The target is a BLUF domain-containing protein.

Target sequence: MISLTYLSTATTPFSPADLRELLRASRERNHANELTGMLLHAGGHFIQTLEGAEDVVDATFTRIERDHRHRNVYVALRDDVDTRTFPEWSMGFETLGPDETALLPGFNDYLRGRPMSPEDTQAFGRPGIFHRLFRDKMR

Starting minibinder sequence: SKEVEEAERILKELDEYGKKYSDDIKRRLAIRLIQLALDLIVASPNVSEEDKKKMVEILRKVAEIFAEGGLVDPSEAKFYSNLYLAEAEELEAR

This is the structural model for those sequences.
Amino acid sequence: MISLTYLSTATTPFSPADLRELLRASRERNHANELTGMLLHAGGHFIQTLEGAEDVVDATFTRIERDHRHRNVYVALRDDVDTRTFPEWSMGFETLGPDETALLPGFNDYLRGRPMSPEDTQAFGRPGIFHRLFRDKMR
Amino acid sequence: SKEVEEAERILKELDEYGKKYSDDIKRRLAIRLIQLALDLIVASPNVSEEDKKKMVEILRKVAEIFAEGGLVDPSEAKFYSNLYLAEAEELEAR
Repeated sequence: MISLTYLSTATTPFSPADLRELLRASRERNHANELTGMLLHAGGHFIQTLEGAEDVVDATFTRIERDHRHRNVYVALRDDVDTRTFPEWSMGFETLGPDETALLPGFNDYLRGRPMSPEDTQAFGRPGIFHRLFRDKMR
Repeated sequence: SKEVEEAERILKELDEYGKKYSDDIKRRLAIRLIQLALDLIVASPNVSEEDKKKMVEILRKVAEIFAEGGLVDPSEAKFYSNLYLAEAEELEAR
């Protein structure tokens, strides 16, 4: 299977409702396709890692690349992998307050988390390093 | 290590031929350099000082490539360059 990590720039600001719908729709599709990974949105940028069967990841990425809600899609990593780094697919994004995320299935709080140690980075692999870089840059 | 040797070959190639390469070729080489540096970080948090210095050099070169333009939209060049510079600085401070 492969692990693909890309960054991109939103073409317009995403409202809280837009982000919740993106989470819901993406979680449903990625679960159905046996894709795991992480999507983060902050500062008008996206980063995502997708893990799964090569043909499925490539087909999913083609659809994502054509999505008019973002531009300047840059693939940072594409690896052949034997194991998944992420146990499931999730999404993190900035919110107006914690009450907005309390019961969002598939939401992660990665953007508010503490910096990972080098040992934690080893556990998350190369994609985890990119998600840390993104988070630290957006803080 | 094998990662350091491959990175050295790519750095030499970019130094000799980089200005003649297409943006797609430069992007692929920059991605490979990033992968090599991050492999050392992931596989061993306690890399040698020699390997750490090389990883810092690799990340700074990647930042330079993005700052030169042509890899991404010009409006994004500074963002990606600074991303890799920040990693180089953090690694060097360890």

Every verdict on binding here comes from a prediction, as does every structure; nothing was measured.

## Candidate 1: D39K

With D39K, predicted affinity decreased relative to the starting design, which remained the reference. D39, on the binder's second helix, had formed a salt bridge with target R126. Lysine reversed that charge, and the candidate could not be placed reliably on the target, plausibly because the two positive side chains repelled each other.

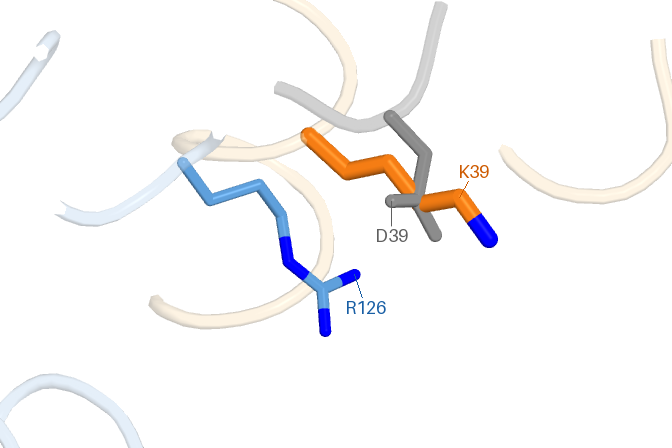
D39K overlaid on the reference pose beside target R126, with the old side chain in gray, the new one in orange and the target in blue. The close-ups each come from a single predicted structure, whose polar contacts are dashed; the text goes by what most predictions agree on, which may be fewer bonds.

## Candidate 2: I41K

The I41K candidate was predicted to bind worse and was set aside. The second-helix isoleucine had rested against target I129, whereas the lysine version had no dependable binding position. Putting a charge into a hydrophobic contact was the likely cost.

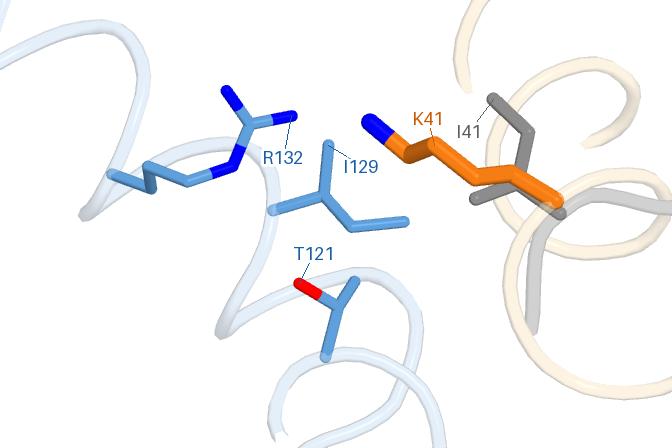
I41K overlaid on the reference pose, with target T121, I129 and R132.

## Candidate 3: P45Q

The modelled interface deteriorated with P45Q, so proline stayed. It sat in the loop after the binder's second helix, against target P118. The glutamine version's placement was uncertain, leaving open whether that contact or proline's backbone rigidity mattered.

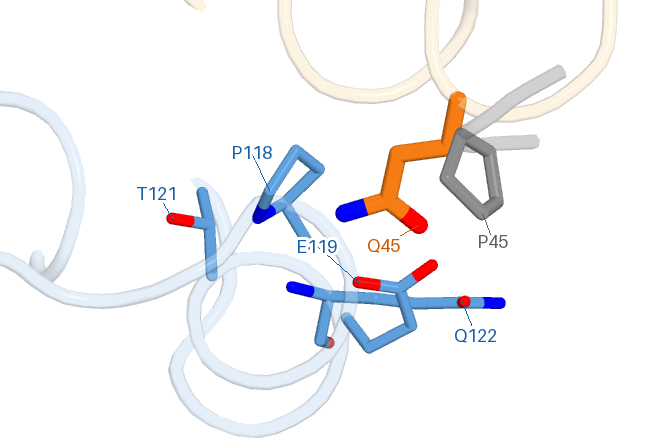
P45Q overlaid on the reference pose, with target P118, E119, T121 and Q122.

## Candidate 4: N82D

N82D increased predicted affinity and became the reference. On the binder's fourth helix, asparagine had only grazed target K137. Aspartate, similar in size but negatively charged, formed a salt bridge with it. That pairing probably outweighed the loss of a contact between binder E76 and target T9.

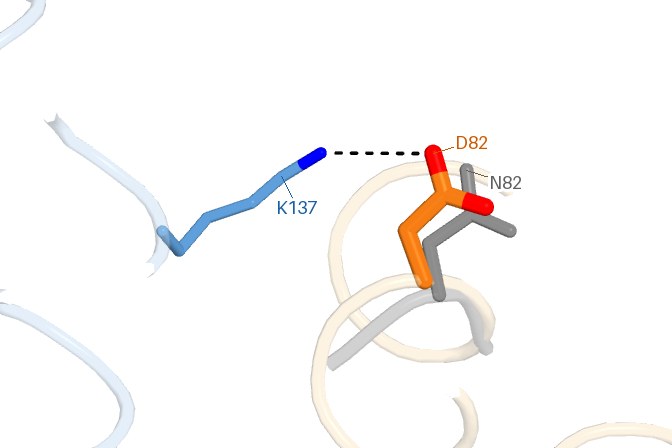
N82D beside target K137.

## Candidate 5: Y80L

With Y80L, the design was predicted to bind better, and the edit was carried forward. The fourth-helix tyrosine had lain against target L7 and Y74, while leucine hardly reached Y74.

The binder also shifted. Its F66 and V72 left target Y74, and its V42 left target G125. In exchange, binder R27 and I31 settled against Y74, and R27 hydrogen-bonded to target N72. The benefit may have come from this new seating, which a smaller side chain allowed.

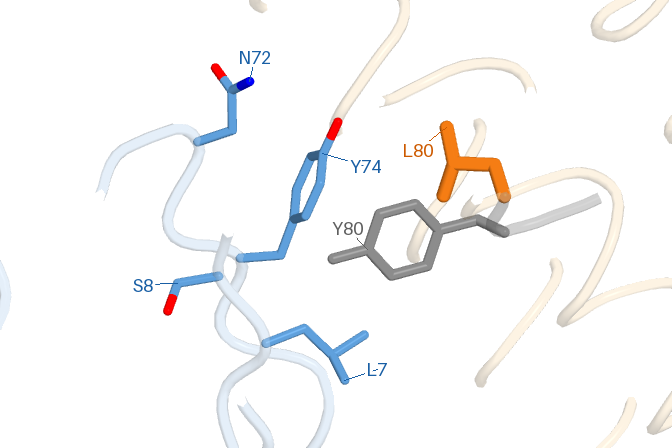
Y80L with target L7, S8, N72 and Y74.

## Candidate 6: D82E

Predicted affinity decreased sharply with D82E, and the reference kept aspartate. In the shifted pose, D82 simply lay against target K137, as did the longer glutamate, so the local contact did not explain the drop. Elsewhere, binder L83 gained target L133, but binder I31 and V42 lost target Y74 and R126, respectively, and binder R94 lost its hydrogen bond to target T121.

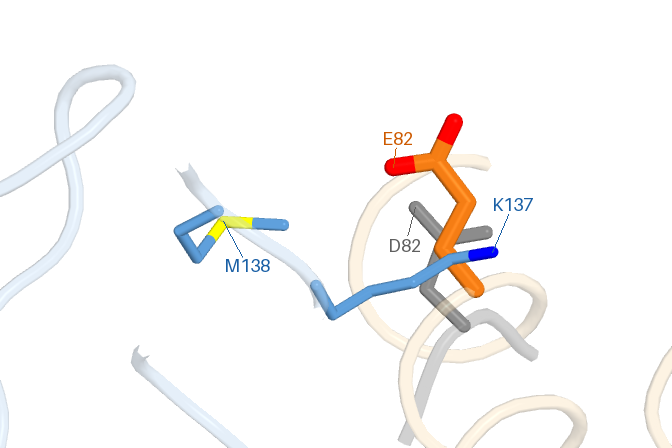
D82E with target K137 and M138.

## Candidate 7: F79L

F79L improved the modelled interface and joined the reference. From the fourth helix, phenylalanine had touched target L7, H45, F134 and M138. Leucine kept only H45 and M138, but binder L80 and L83 now met target Y74 and L7, respectively, and binder R94 hydrogen-bonded to target Q122. A smaller hydrophobic side chain may have let the rest of the helix fit more closely.

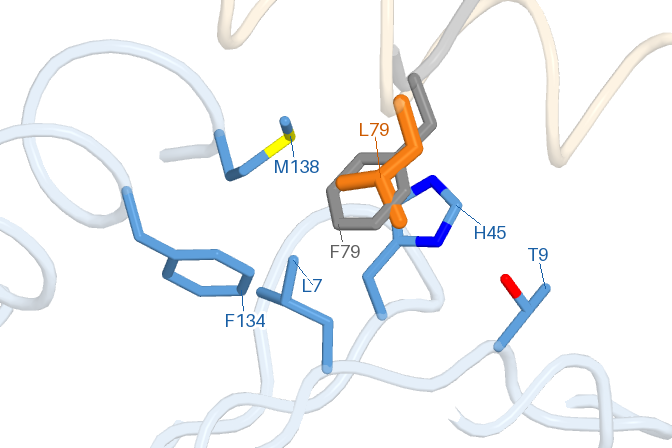
F79L with target L7, T9, H45, F134 and M138.

## Candidate 8: L38R

The L38R candidate was predicted to bind far worse and was dropped. L38, on the second helix, had nestled among target L77, R126 and F130. With arginine, no convincing complex emerged. A positive charge would probably be unwelcome between hydrophobic side chains and another arginine.

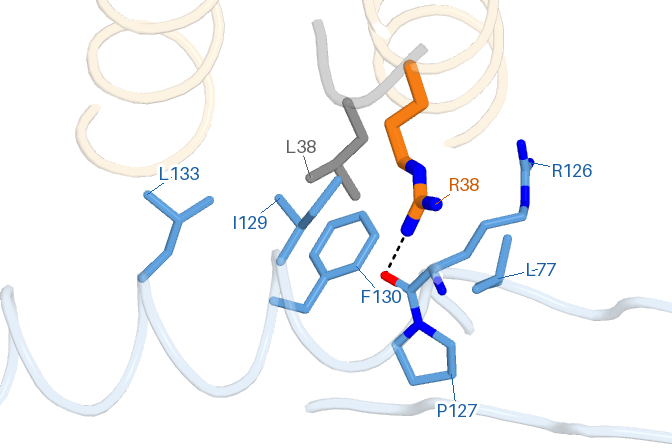
L38R with target L77, R126, I129 and F130 among the surrounding residues.

## Candidate 9: L83M

L83M caused a large decrease in predicted affinity, so leucine stayed. This fourth-helix residue had contacted target L7 and F130. Methionine kept F130 but traded L7 for L133 and K137. Although other contacts appeared, hydrogen bonds from binder R27 to target N72 and from binder E76 to target Y74 disappeared. Leucine's branched shape perhaps supported the arrangement better than a longer, flexible chain.

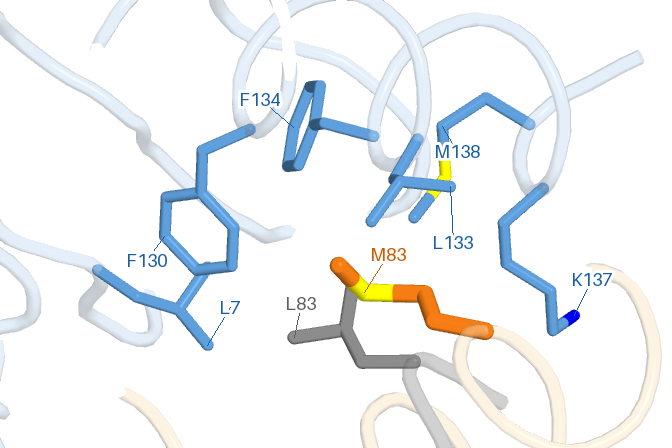
L83M with target L7, F130, L133, F134, K137 and M138.

## Candidate 10: I34V, E76W and E90A

When I34V, E76W and E90A were combined, the modelled interface deteriorated severely, and none was kept. On the second helix, I34 had touched target F130. On the fourth, E76 had met target N72 and hydrogen-bonded to target Y74, while E90 had formed a salt bridge with target R132. The edits shortened a hydrophobic side chain, added a bulky ring and removed negative charges. The candidate had no trustworthy pose, and the blame could not be divided.

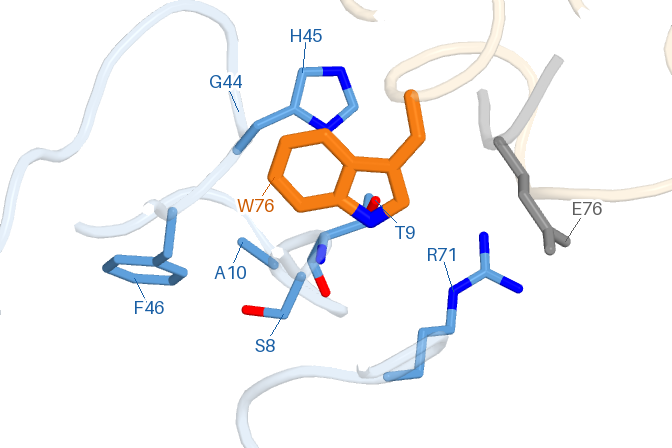
E76W overlaid on the reference pose, with target residues including T9, H45 and R71.

## Candidate 11: L79Y

Predicted affinity fell steeply with L79Y, leaving the reference unchanged. Leucine had sat against target H45 and M138, but the tyrosine version could not be positioned with confidence. Together with the phenylalanine comparison, this suggested that the site suited a compact aliphatic group better than an aromatic ring. Burying tyrosine's hydroxyl may have added a penalty.

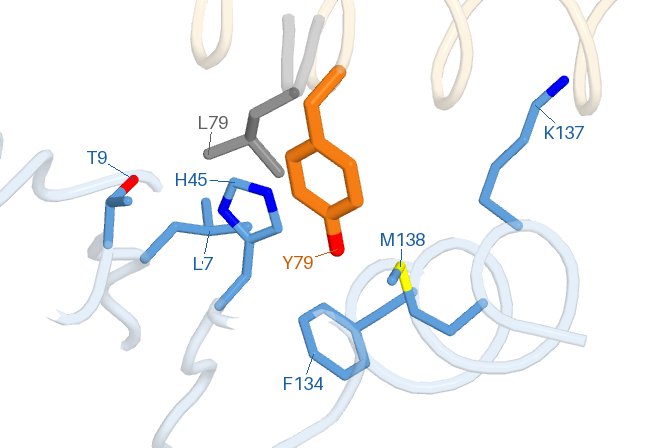
L79Y with target L7, T9, H45, F134, K137 and M138.

## Candidate 12: Q35W

With Q35W, the design was predicted to bind much worse, and the edit was discarded. The second-helix glutamine had hydrogen-bonded to the backbone of target A76. Tryptophan spread across target A76, L77, R78 and R126 without making that bond, and binder R94 lost its bond to target Q122. Broader coverage apparently could not replace a well-placed polar interaction.

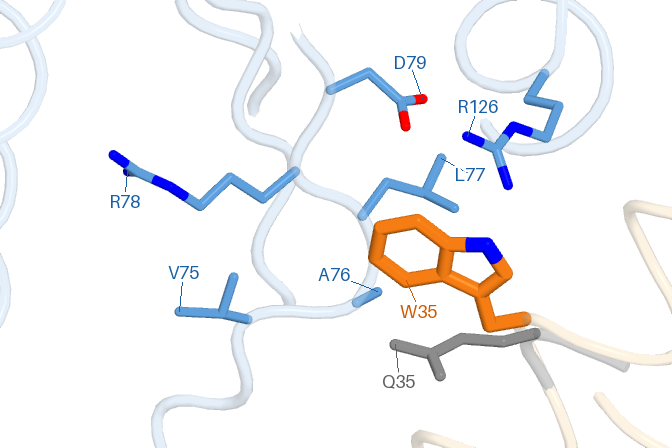
Q35W with target V75 through D79 and R126.

## Candidate 13: I31Y, L38H and E87Y

Together, I31Y, L38H and E87Y greatly decreased predicted affinity and were not retained. On the second helix, Y31 kept target Y74 but exchanged A76 for L7, while H38 hydrogen-bonded to the backbone of target R126 and lost F130. On the fourth, Y87 lay against target F130 and L133, where glutamate had only brushed L133.

Binder S75 and E76 also lost their hydrogen bonds to target R71 and Y74. A cost for polarity at position 38 would agree with L38R, but no single edit was isolated here.

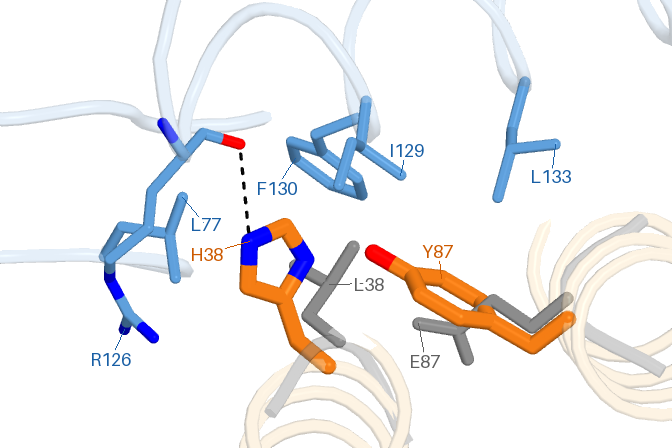
L38H and E87Y with target L77, R126, I129, F130 and L133.

## Candidate 14: A86V

The modelled interface deteriorated badly with A86V, so alanine remained. Its methyl group had fitted between the fourth helix and target L133 and K137. The valine version found no reliable pose. Crowding was a plausible cause, as was valine's lower preference for helices.

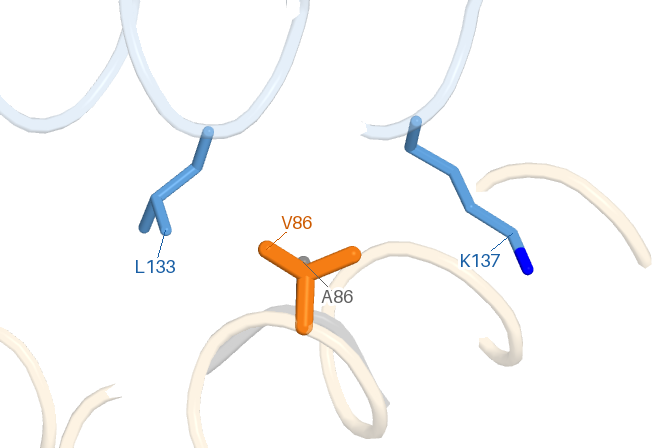
A86V with target L133 and K137.

## Candidate 15: P45A

P45A brought a large drop in predicted affinity and was left behind. The loop proline now touched target Q122, and alanine did too. Farther away, binder R27 swapped its hydrogen bond from target N72 to the V73 backbone, and binder I31 lost target Y74 and A76, although binder I34 and V42 gained contacts. Since glutamine had also fared worse, proline may have helped by holding the loop's shape.

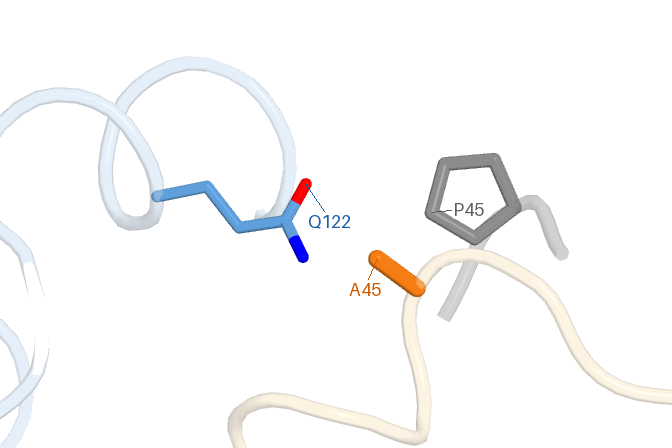
P45A beside target Q122, with the reference binder overlaid on the new pose.

## Candidate 16: Q35N, A67G and D82E

The candidate carrying Q35N, A67G and D82E was predicted to bind better and became the reference. N35 kept the hydrogen bond to the backbone of target A76 and added one to target R126. Position 67, on the third helix, had no consistent target contact before or after. E82 lay against target K137 and M138, as aspartate had, while binder R94 lost its bond to target Q122.

The new bond from N35 was a tempting explanation, but that edit was never tried alone. D82E by itself had done far worse in an earlier reference, so its effect either depended on context or was offset here.

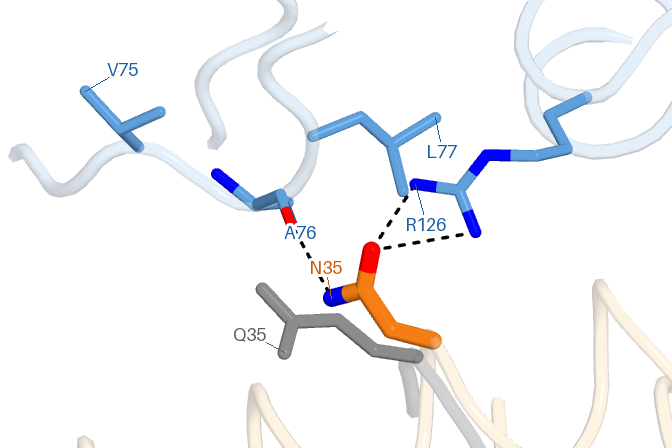
Q35N with target V75, A76, L77 and R126.

## The final design

Candidate 16 was the best overall and was predicted to bind far better than the start, from which it differed by Q35N, A67G, F79L, Y80L and N82E.

Final sequence: SKEVEEAERILKELDEYGKKYSDDIKRRLAIRLINLALDLIVASPNVSEEDKKKMVEILRKVAEIFGEGGLVDPSEAKLLSELYLAEAEELEAR

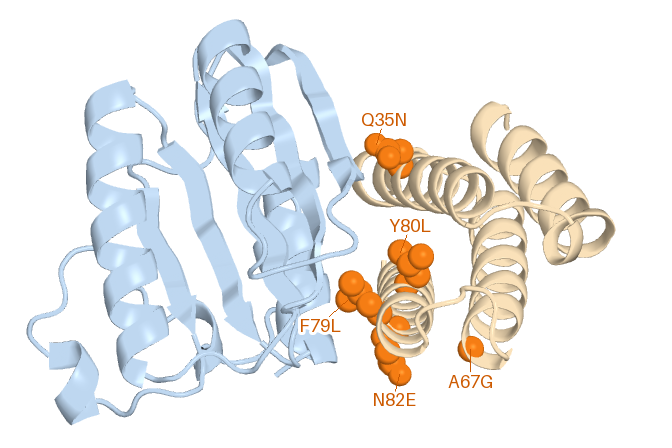
The final complex, with the target in pale blue, the binder in pale orange and side chains that differ from the start as orange spheres.

## What this target wants

The predictions favor an interface carried by the binder's second and fourth helices. On the second, hydrophobic I34, L38 and I41 cover the target patch around I129 and F130, while N35 and acidic D39 engage target R126. Binder R27 and I31 hold the region around target Y74.

On the fourth helix, they favor modest hydrophobic side chains: leucine at 79 and 83 facing target L7 and F134, leucine over tyrosine at 80, and alanine at 86. Acidic residues line the edges, with binder E76 near target N72, E82 and E89 near target K137, and E90 paired with target R132.

The same predictions argue against positive charge at binder positions 38, 39 and 41, aromatic bulk at 35 and 79, methionine at 83, valine at 86, and replacing the loop proline at 45.